Q: Which surface of this aldo/keto reductase does the nanobody cover?

A: A patch made mostly of loops, with a stretch rich in proline and glycine beside a cluster of positively charged side chains. The structures are computed rather than measured, and so is the effect of every replacement, which is inferred from a model's assessment of the interface.

Q: The target sequence is MTCPPGGSLLVAGKTVSRLGLGTMRLAGPGNWGAPPDPAAALRLLRTAVGEGGVTHIDTADAYGPHTVEELIRRALHPYGDDLLVATKVGLIRPGPGVYEPLCRPAHLRHAVEASLRRLGCERLSLCYLHRVDAAVPLGDQLGALTDLRDEGKIAHIGLSRVSVEEIDRARALTPIAAVQNPMNLAQAHDEALEHCRRAHIPYVAYRPLGKGRLIGEGLPRVLGRLLDLGPHVALIPGTTREDHLLQLVRAARAARPAPPA

The starting nanobody is QVQLQESGGGLVQAGGSLRLSCAASGTIDSDDAAGWYRQAPGKEREFVAAIIWGGITGYADSVKGRFTISRDNAKNTVYLQMNSLKPEDTAVYYCAVDRDGDFEYIEDAYWGQGTQVTVSS

Computed backbone of the complex, before any changes:
């Protein structure tokens, strides 16, 4: 067995590979509907966790919607103890090209309970508030998630697409186990990156390669630079192709080789 | 970098039609998303229509059946055909392009300057 791709990081109580896998594109075009080739999508997930050594899978109930969570259950259940499957709630899909925050407490509860069923688990290891809903007081949104954590349905709460101010407001209400924001070398400026470092909060970079256009000889260097943004950084690039996944894994291992035995 | 310029707005009577155009400088990849948003006075900007990666189109419920988004790759141009216009359609219409192809992070999209559409009763 090889070292975890990109090295290791403690996220939501689990030591995971710093190269994770974002799953949004498994829904197919527009992140809408079922995967066009379900067998290939299942193989991709299994290869990532098996041969690839990826132990951080990132999804959301918005992906498909719902269809990617179902796919993850089909591919990976029962989940190993070392595998982090993170999901998100609070962003609904009224149609293709449309994303809408909806974080009323009743909806958040409904969404989490539905994600538990779709993923086939009794507790979500990490559940992000996918977007802060400006129409709902933050205390109500996070209160719904903390109630679900107190009930044993969520282990850890994270925040997605948030500012430093939103992170601080949320932390005054409940512990935050991870922050997920867009980050790549073309826009490697996010005040939350350093803020999370100082607060010892894992920072999960969404779309770290943009559209995944960095394939080939430069890839270990690019991944290395992204990982060098801080020891608290994890990457969740997406892909629909198994050969691209294995290229990412090889590049992440090259960027962070195992120490000598 | 993409610069976007809308045209085709104006004054039209209720029941009429307009066709908005959005010309893009630089190449728009077939995998990029393009869309239209609008903002009426005193209201927040709202989604109207998008064509996203894979060629899938989506419409706000308020315009479904009346508006059609399309693109012409040869002209690097996105269109919004607006039929059966209502006074409630009065707004500044903005073209947007998202290099990530899905508009999930709308704040990171490239935006045009907007074109006024006014529908008189």
């Amino acid at each position: 067995m090889t070292c975890p791709p990109g090295g290791s990081l403690l996220v939501a109580g689990k030591t995971v590979s710093r190269l994770g896998l974002g799953t949004m594109r498994l829904a197919g075009p527009g992140n809408w509907g079922a995967p066009p080739d379900p067998a290939a999508a299942l193989r991709l997930l299994r290869t990532a966790v098996g041969e690839g050594g990826v132990t951080h899978i990132d999804t959301a109930d918005a992906y498909g919607p719902h269809t990617v969570e179902e796919l993850i259950r089909r591919a990976l259940h029962p989940y190993g103890d070392d595998l982090l499957v993170a999901t998100k709630v609070g962003l609904i899909r009224p149609g293709p090209g449309v994303y809408e925050p909806l974080c009323r407490p009743a909806h958040l509860r409904h969404a989490v309970e539905a994600s538990l069923r779709r993923l086939g688990c009794e507790r979500l290891s990490l559940c992000y508030l996918h977007r802060v809903d400006a129409a709902v007081p933050l205390g109500d949104q996070l209160g719904a998630l903390t109630d679900l954590r107190d009930e044993g349905k969520i282990a850890h709460i994270g925040l997605s697409r948030v500012s430093v101010e939103e992170i601080d407001r949320a932390r005054a209400l409940t512990p935050i186990a991870a922050v997920q924001n867009p980050m790549n070398l073309a826009q490697a400026h996010d005040e939350a990156l350093e803020h999370c470092r100082r607060a010892h909060i894992p920072y999960v970079a969404y779309r770290p390669l943009g559209k995944g256009r960095l394939i080939g000889e430069g890839l270990p260097r690019v991944l290395g630079r992204l990982l060098d943004l801080g020891p608290h950084v994890a990457l969740i690039p997406g892909t629909t192709r198994e050969d691209h996944l294995l290229q990412l894994v090889r590049a992440a291992r090259a960027a962070r080789p195992a120490p000598p035995a | 970098q993409v610069q976007l310029q809308e045209s085709g707005g104006g004054l039209v009577q209720a029941g009429g039609s307009l066709r908005l155009s959005c010309a893009a400088s630089g190449t728009i990849d077939s995998d990029d998303a393009a869309g239209w948003y609008r903002q009426a006075p005193g209201k927040e900007r709202e989604f109207v229509a998008a064509i996203i990666w894979g060629g899938i189109t989506g419409y706000a419920d308020s315009v479904k059946g009346r508006f059609t988004i399309s693109r012409d790759n040869a002209k690097n141009t996105v269109y919004l055909q607006m039929n059966s216009l209502k006074p409630e359609d009065t707004a500044v219409y903005y073209c947007a392009v998202d290099r990530d192809g899905d508009f999930e992070y709308i704040e990171d999209a490239y935006w045009g300057q907007g074109t006024q559409v006014t529908v008189s009763s």

Numbering runs sequentially along each chain, without an antibody scheme. In the first trial, what comes of the binder replacements aspartate 29 to glutamate in CDR1 and tyrosine 105 to leucine in CDR3?

A: Computed binding goes down from the starting design. Asp29 originally forms a salt bridge with target Arg213, while Tyr105 lies against target Arg131, Arg161 and Tyr206. Leucine may cover that surface less well than a ring, but the variant has no reliable pose, and neither replacement is isolated.

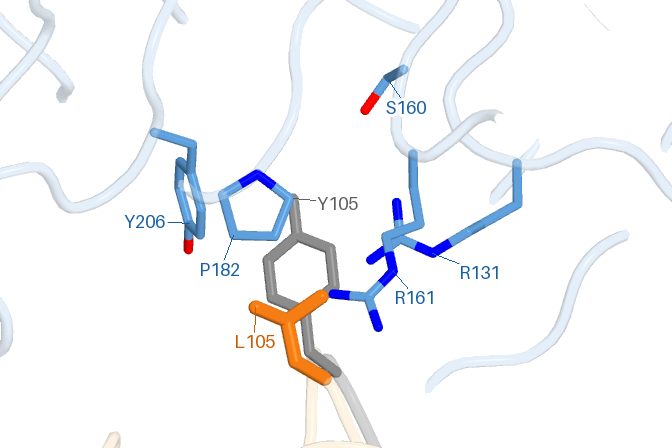
Tyrosine 105 to leucine, overlaid on the earlier pose near target Arg131, Arg161 and Tyr206, with the old side chain gray, the new one orange and target residues blue. These views use one predicted model apiece and draw its polar contacts as dashes; the text goes by what most predictions agree on, which may be fewer bonds.

Q: What about aspartate 100 to serine with glutamate 107 to serine, both in CDR3?

A: The pair is predicted to be deleterious. Asp100 pairs with target Arg207, and Glu107 with target Arg161. The new pose is uncertain, but neutral serines cannot form those salt bridges, which may explain the decline.

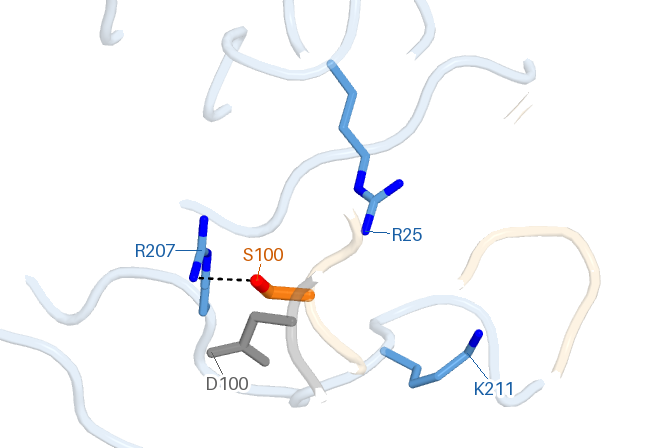
Aspartate 100 to serine, near target Arg25, Arg207 and Lys211.

Q: And glutamate 104 to proline, in the same loop?

A: Computed binding falls. Glu104 touches the target's Tyr99, hydrogen-bonds to His130, and holds Arg131 through both a backbone hydrogen bond and a salt bridge. Proline lacks the charge and constrains the backbone, so it probably disrupts this network, though the variant cannot be placed with confidence.

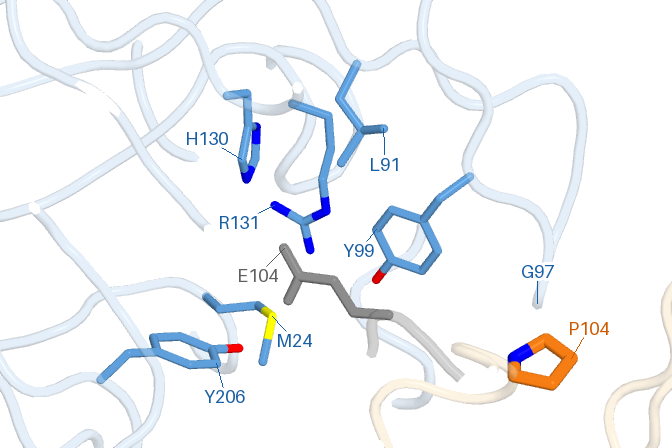
Glutamate 104 to proline, overlaid on the earlier pose near target Tyr99, His130 and Arg131.

Q: How does glycine 58 to isoleucine fare in CDR2?

A: It is predicted to be deleterious. Gly58 only grazes target Pro96. A branched, nonpolar side chain may fit poorly there, but no dependable pose shows why.

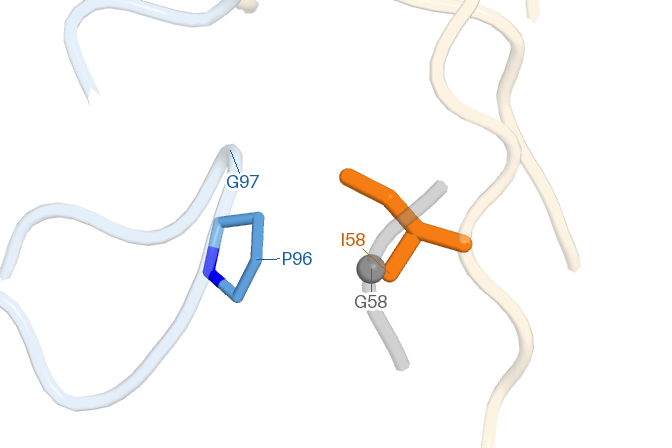
Glycine 58 to isoleucine, near target Pro96 and Gly97.

Q: Suppose glycine 58 to histidine comes with tyrosine 105 to leucine?

A: Computed binding drops, and the starting design remains the running best. One ring is added near target Pro96, and another is taken from beside target Arg161 and Tyr206. The pose is unresolved, and either change could be responsible.

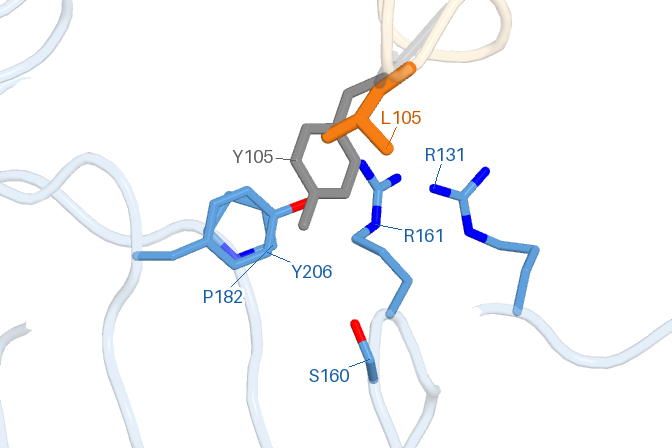
Tyrosine 105 to leucine, near target Arg131, Arg161 and Tyr206.

Q: What follows from aspartate 32 to leucine in CDR1 and phenylalanine 103 to leucine in CDR3?

A: The prediction is deleterious. Asp32 makes a salt bridge with target Lys211, whereas Phe103 just brushes target Gly97 and Tyr99. Losing the charge pair is a plausible cost, but the replacements come together and yield no trustworthy pose.

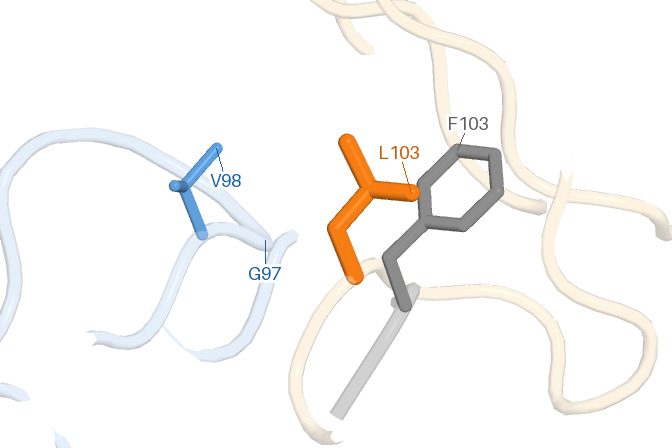
Phenylalanine 103 to leucine, near target Gly97 and Val98.

Q: What of isoleucine 52 to phenylalanine and glycine 58 to asparagine in CDR2, plus isoleucine 106 to leucine in CDR3?

A: Computed binding goes up sharply, and all three enter the running best. Phe52 keeps isoleucine's contacts with target Gly30, Pro96 and Gly97 and also reaches Pro29. Prolines and glycines offer good surfaces for a flat ring. Asn58 rests on target Pro96 and hydrogen-bonds to its backbone, which isoleucine's side chain could not do. Position 106 has no steady contact before or after.

Elsewhere, Asp102 gains contact with target Met24, Trp53 loses its hold on target Gly30, and Ile56 leaves target Pro96. The new CDR2 contacts are a likely explanation, but no single replacement can take the credit.

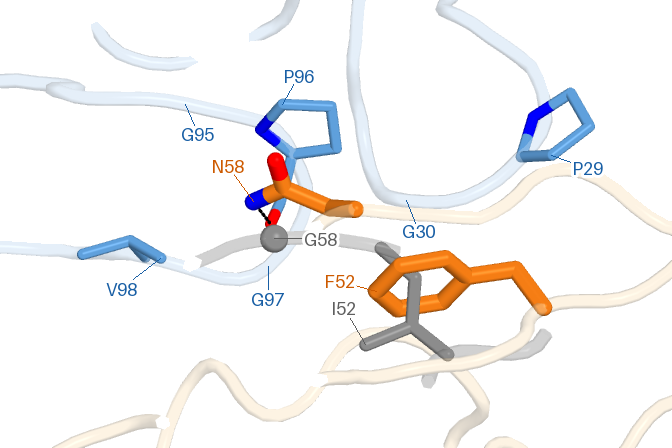
Isoleucine 52 to phenylalanine and glycine 58 to asparagine, near target Pro29, Gly30, Pro96 and Gly97.

Q: On that design, what do aspartate 100 to threonine and tyrosine 105 to phenylalanine do?

A: They are predicted to be strongly deleterious. Thr100 still touches target Arg207 but loses the salt bridge. Phe105 retains tyrosine's packing and adds target Pro182. Glu104 loses its hydrogen bond to target His130, although it gains a salt bridge with target Arg131, as does Asp29 with target Lys211. The missing charge at 100 is a reasonable suspect, but the missing hydroxyl at 105 could also matter.

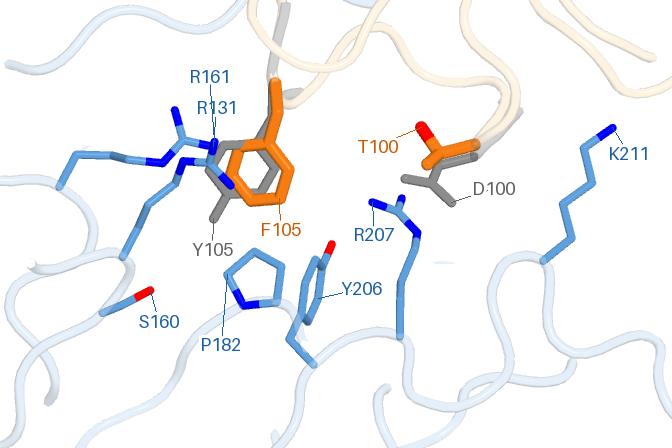
Tyrosine 105 to phenylalanine and aspartate 100 to threonine, near target Arg161, Pro182, Tyr206 and Arg207.

Q: And isoleucine 56 to leucine, in CDR2?

A: This replacement is predicted to be beneficial and is carried forward. Ile56 touches only target Pro29, while Leu56 reaches both Pro29 and Pro96. The two side chains are equal in size, so moving the branch point apparently gives a better fit against the prolines.

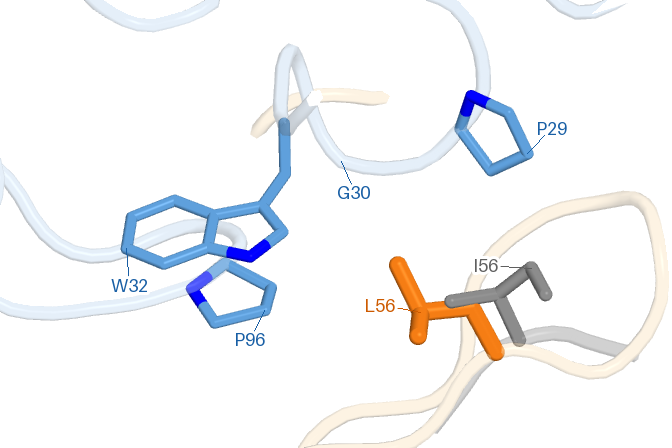
Isoleucine 56 to leucine, near target Pro29 and Pro96.

Q: What happens with glycine 101 to asparagine, in CDR3?

A: Computed binding goes down steeply. Gly101 hardly meets target Gly30, whereas Asn101 forms a backbone-to-backbone hydrogen bond with it. Asp100 gains a salt bridge with target Arg25, but Asp31 loses a backbone hydrogen bond to target Lys211, and Glu104 a salt bridge with target Arg207. These mixed changes do not explain so large a fall. The loop may need glycine's flexibility.

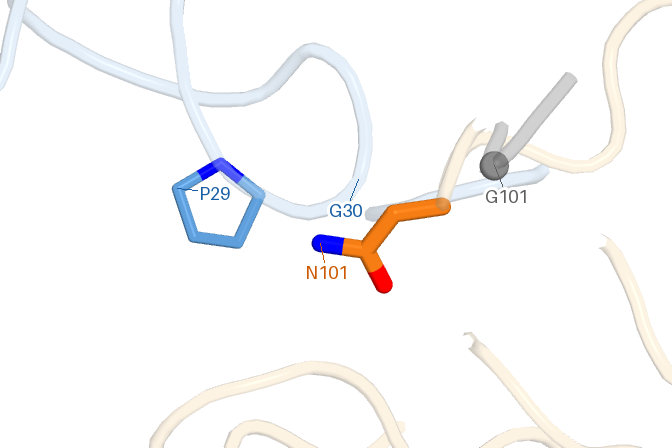
Glycine 101 to asparagine, near target Pro29 and Gly30.

Q: How about phenylalanine 52 to threonine?

A: A large drop in binding is predicted. Phe52 spans two target loops, at Pro29 and Gly30 and at Pro96 and Gly97. The variant has no reliable pose, but threonine, smaller and more polar than either phenylalanine or isoleucine, probably cannot fill that space.

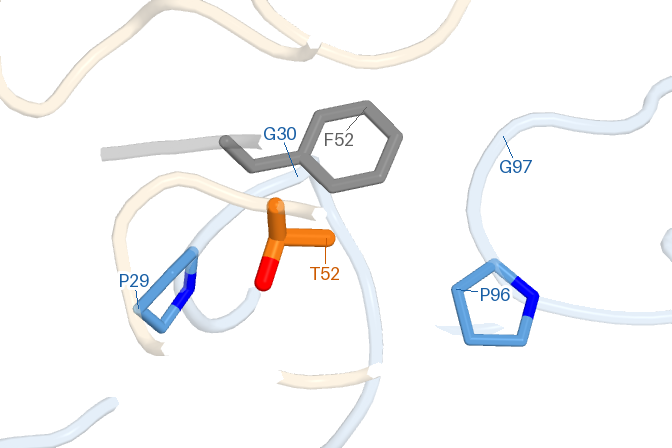
Phenylalanine 52 to threonine, near target Pro29, Gly30, Pro96 and Gly97.

Q: What is the result of aspartate 102 to serine with aspartate 108 to leucine, both in CDR3?

A: Computed binding rises, and both join the running best. Ser102 keeps the contact with target Met24 and the backbone hydrogen bond to target Tyr99, but gives up the salt bridge with target Arg207. Position 108 trades a salt bridge with target Arg161 for packing against Arg207.

Around them, Asp98 gains a salt bridge with target Arg207, and Asp100 one with target Arg25, while Glu104 loses its own with Arg207. At target Lys211, backbone hydrogen bonds from Asp31 and Arg99 give way to packing by Arg99. Perhaps this loop has more acids than it needs, and those remaining pair up better. The two contributions cannot be separated.

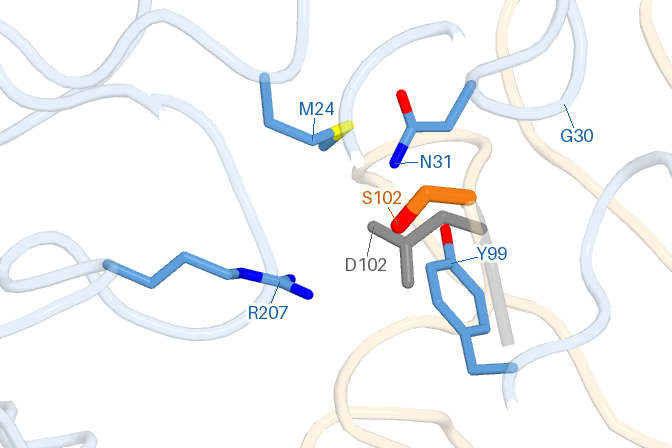
Aspartate 102 to serine, near target Met24, Tyr99 and Arg207.

Q: What about aspartate 100 to glutamate, tyrosine 105 to tryptophan and leucine 108 to methionine?

A: Together they are predicted to be strongly deleterious. Glu100 still lies against the target's Met24, Arg25 and Arg207 but loses both salt bridges, suggesting that reach matters as well as charge. Trp105 keeps the contacts with target Arg161, Pro182 and Tyr206, and Met108 touches target Pro182 in addition to Arg207. The lost bridges are the clearest change, though not a proven cause.

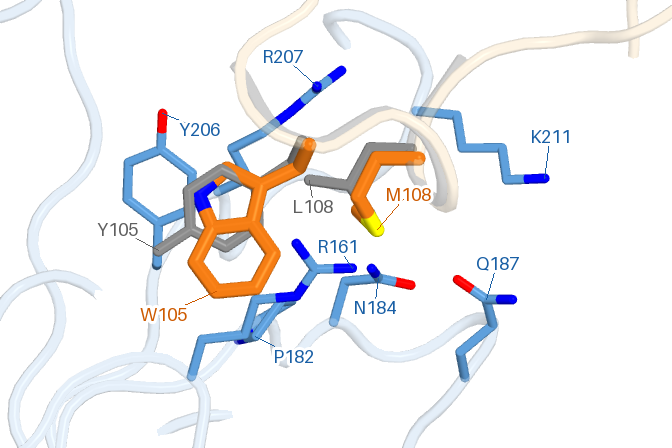
Tyrosine 105 to tryptophan and leucine 108 to methionine, near target Arg161, Pro182, Tyr206 and Arg207.

Q: How does alanine 34 to valine turn out, in CDR1?

A: Computed binding falls a long way. Neither residue steadily touches the target, yet the pose shifts: Phe52 loses target Pro29, Trp53 loses target Pro36, and Ser102 loses target Met24. The extra bulk may disturb how the binder supports its loops.

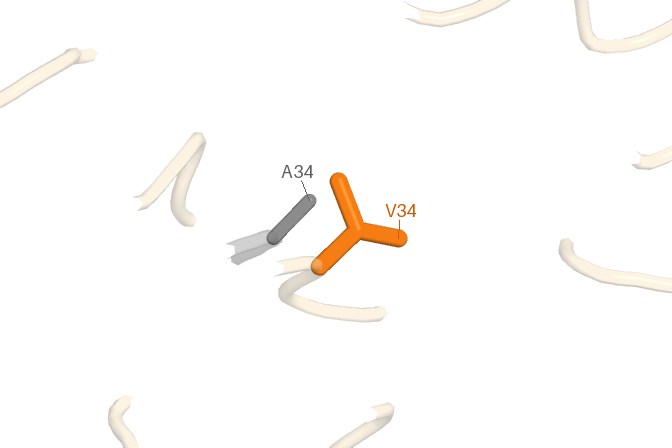
Alanine 34 to valine, with no target residue close enough to be drawn.

Q: And aspartate 100 to phenylalanine, glutamate 104 to aspartate and tyrosine 105 to leucine?

A: The predicted effect is severely deleterious. Phenylalanine cannot make Asp100's salt bridges, aspartate may be too short for Glu104's bonds to target His130, Arg131 and Tyr206, and leucine removes the ring beside target Pro182. With no credible pose, these remain possibilities.

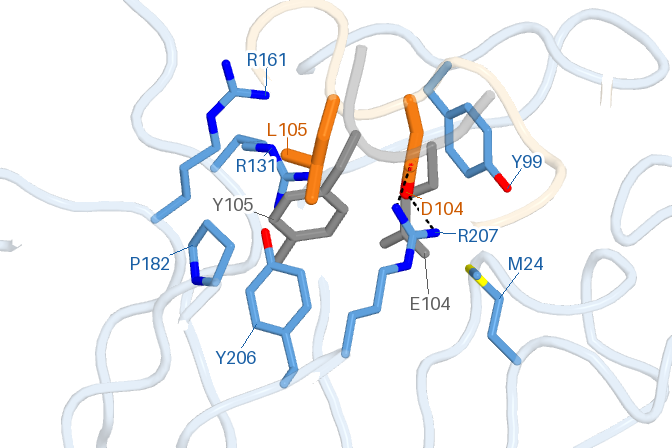
Glutamate 104 to aspartate and tyrosine 105 to leucine, near target Tyr99, Arg131, Arg161 and Tyr206.

Q: Which design is best overall?

A: The one carrying Phe52, Leu56, Asn58, Ser102, Leu106 and Leu108. Its modelled interface is confident, and its predicted binding is far better than the start's.

Its sequence is QVQLQESGGGLVQAGGSLRLSCAASGTIDSDDAAGWYRQAPGKEREFVAAIFWGGLTNYADSVKGRFTISRDNAKNTVYLQMNSLKPEDTAVYYCAVDRDGSFEYLELAYWGQGTQVTVSS

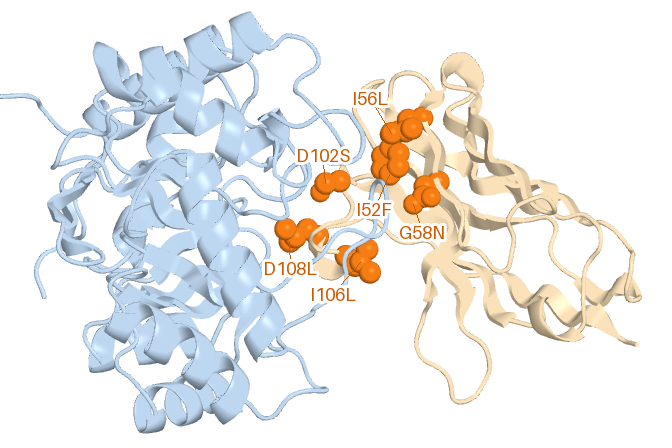
The whole final complex, with the target pale blue, the binder pale orange and the side chains that differ from the start as orange spheres.

Q: So what does this target want from a binder?

A: Against the target's Pro29 and Pro96 loops, the predictions favor a large hydrophobic residue at binder position 52 and leucine at 56, accompanied by Trp53 and an asparagine at 58 that bonds to the target's backbone. Framework Phe47 covers target Val98.

Against the basic patch, they favor well-placed acids over sheer negative charge: Asp98 at target Arg207, Asp100 at target Arg25 and Arg207, Glu104 at target His130 and Arg131, and Glu107 at target Arg161. Neutral Ser102 and Leu108 do well as a pair. Every variant that alters Asp100 or Tyr105 fares worse, so both are best kept, though neither is changed alone.

The predictions argue against threonine at 52, isoleucine at 58, proline at 104, and added bulk at Gly101 or Ala34, even where the original residue scarcely touches the target.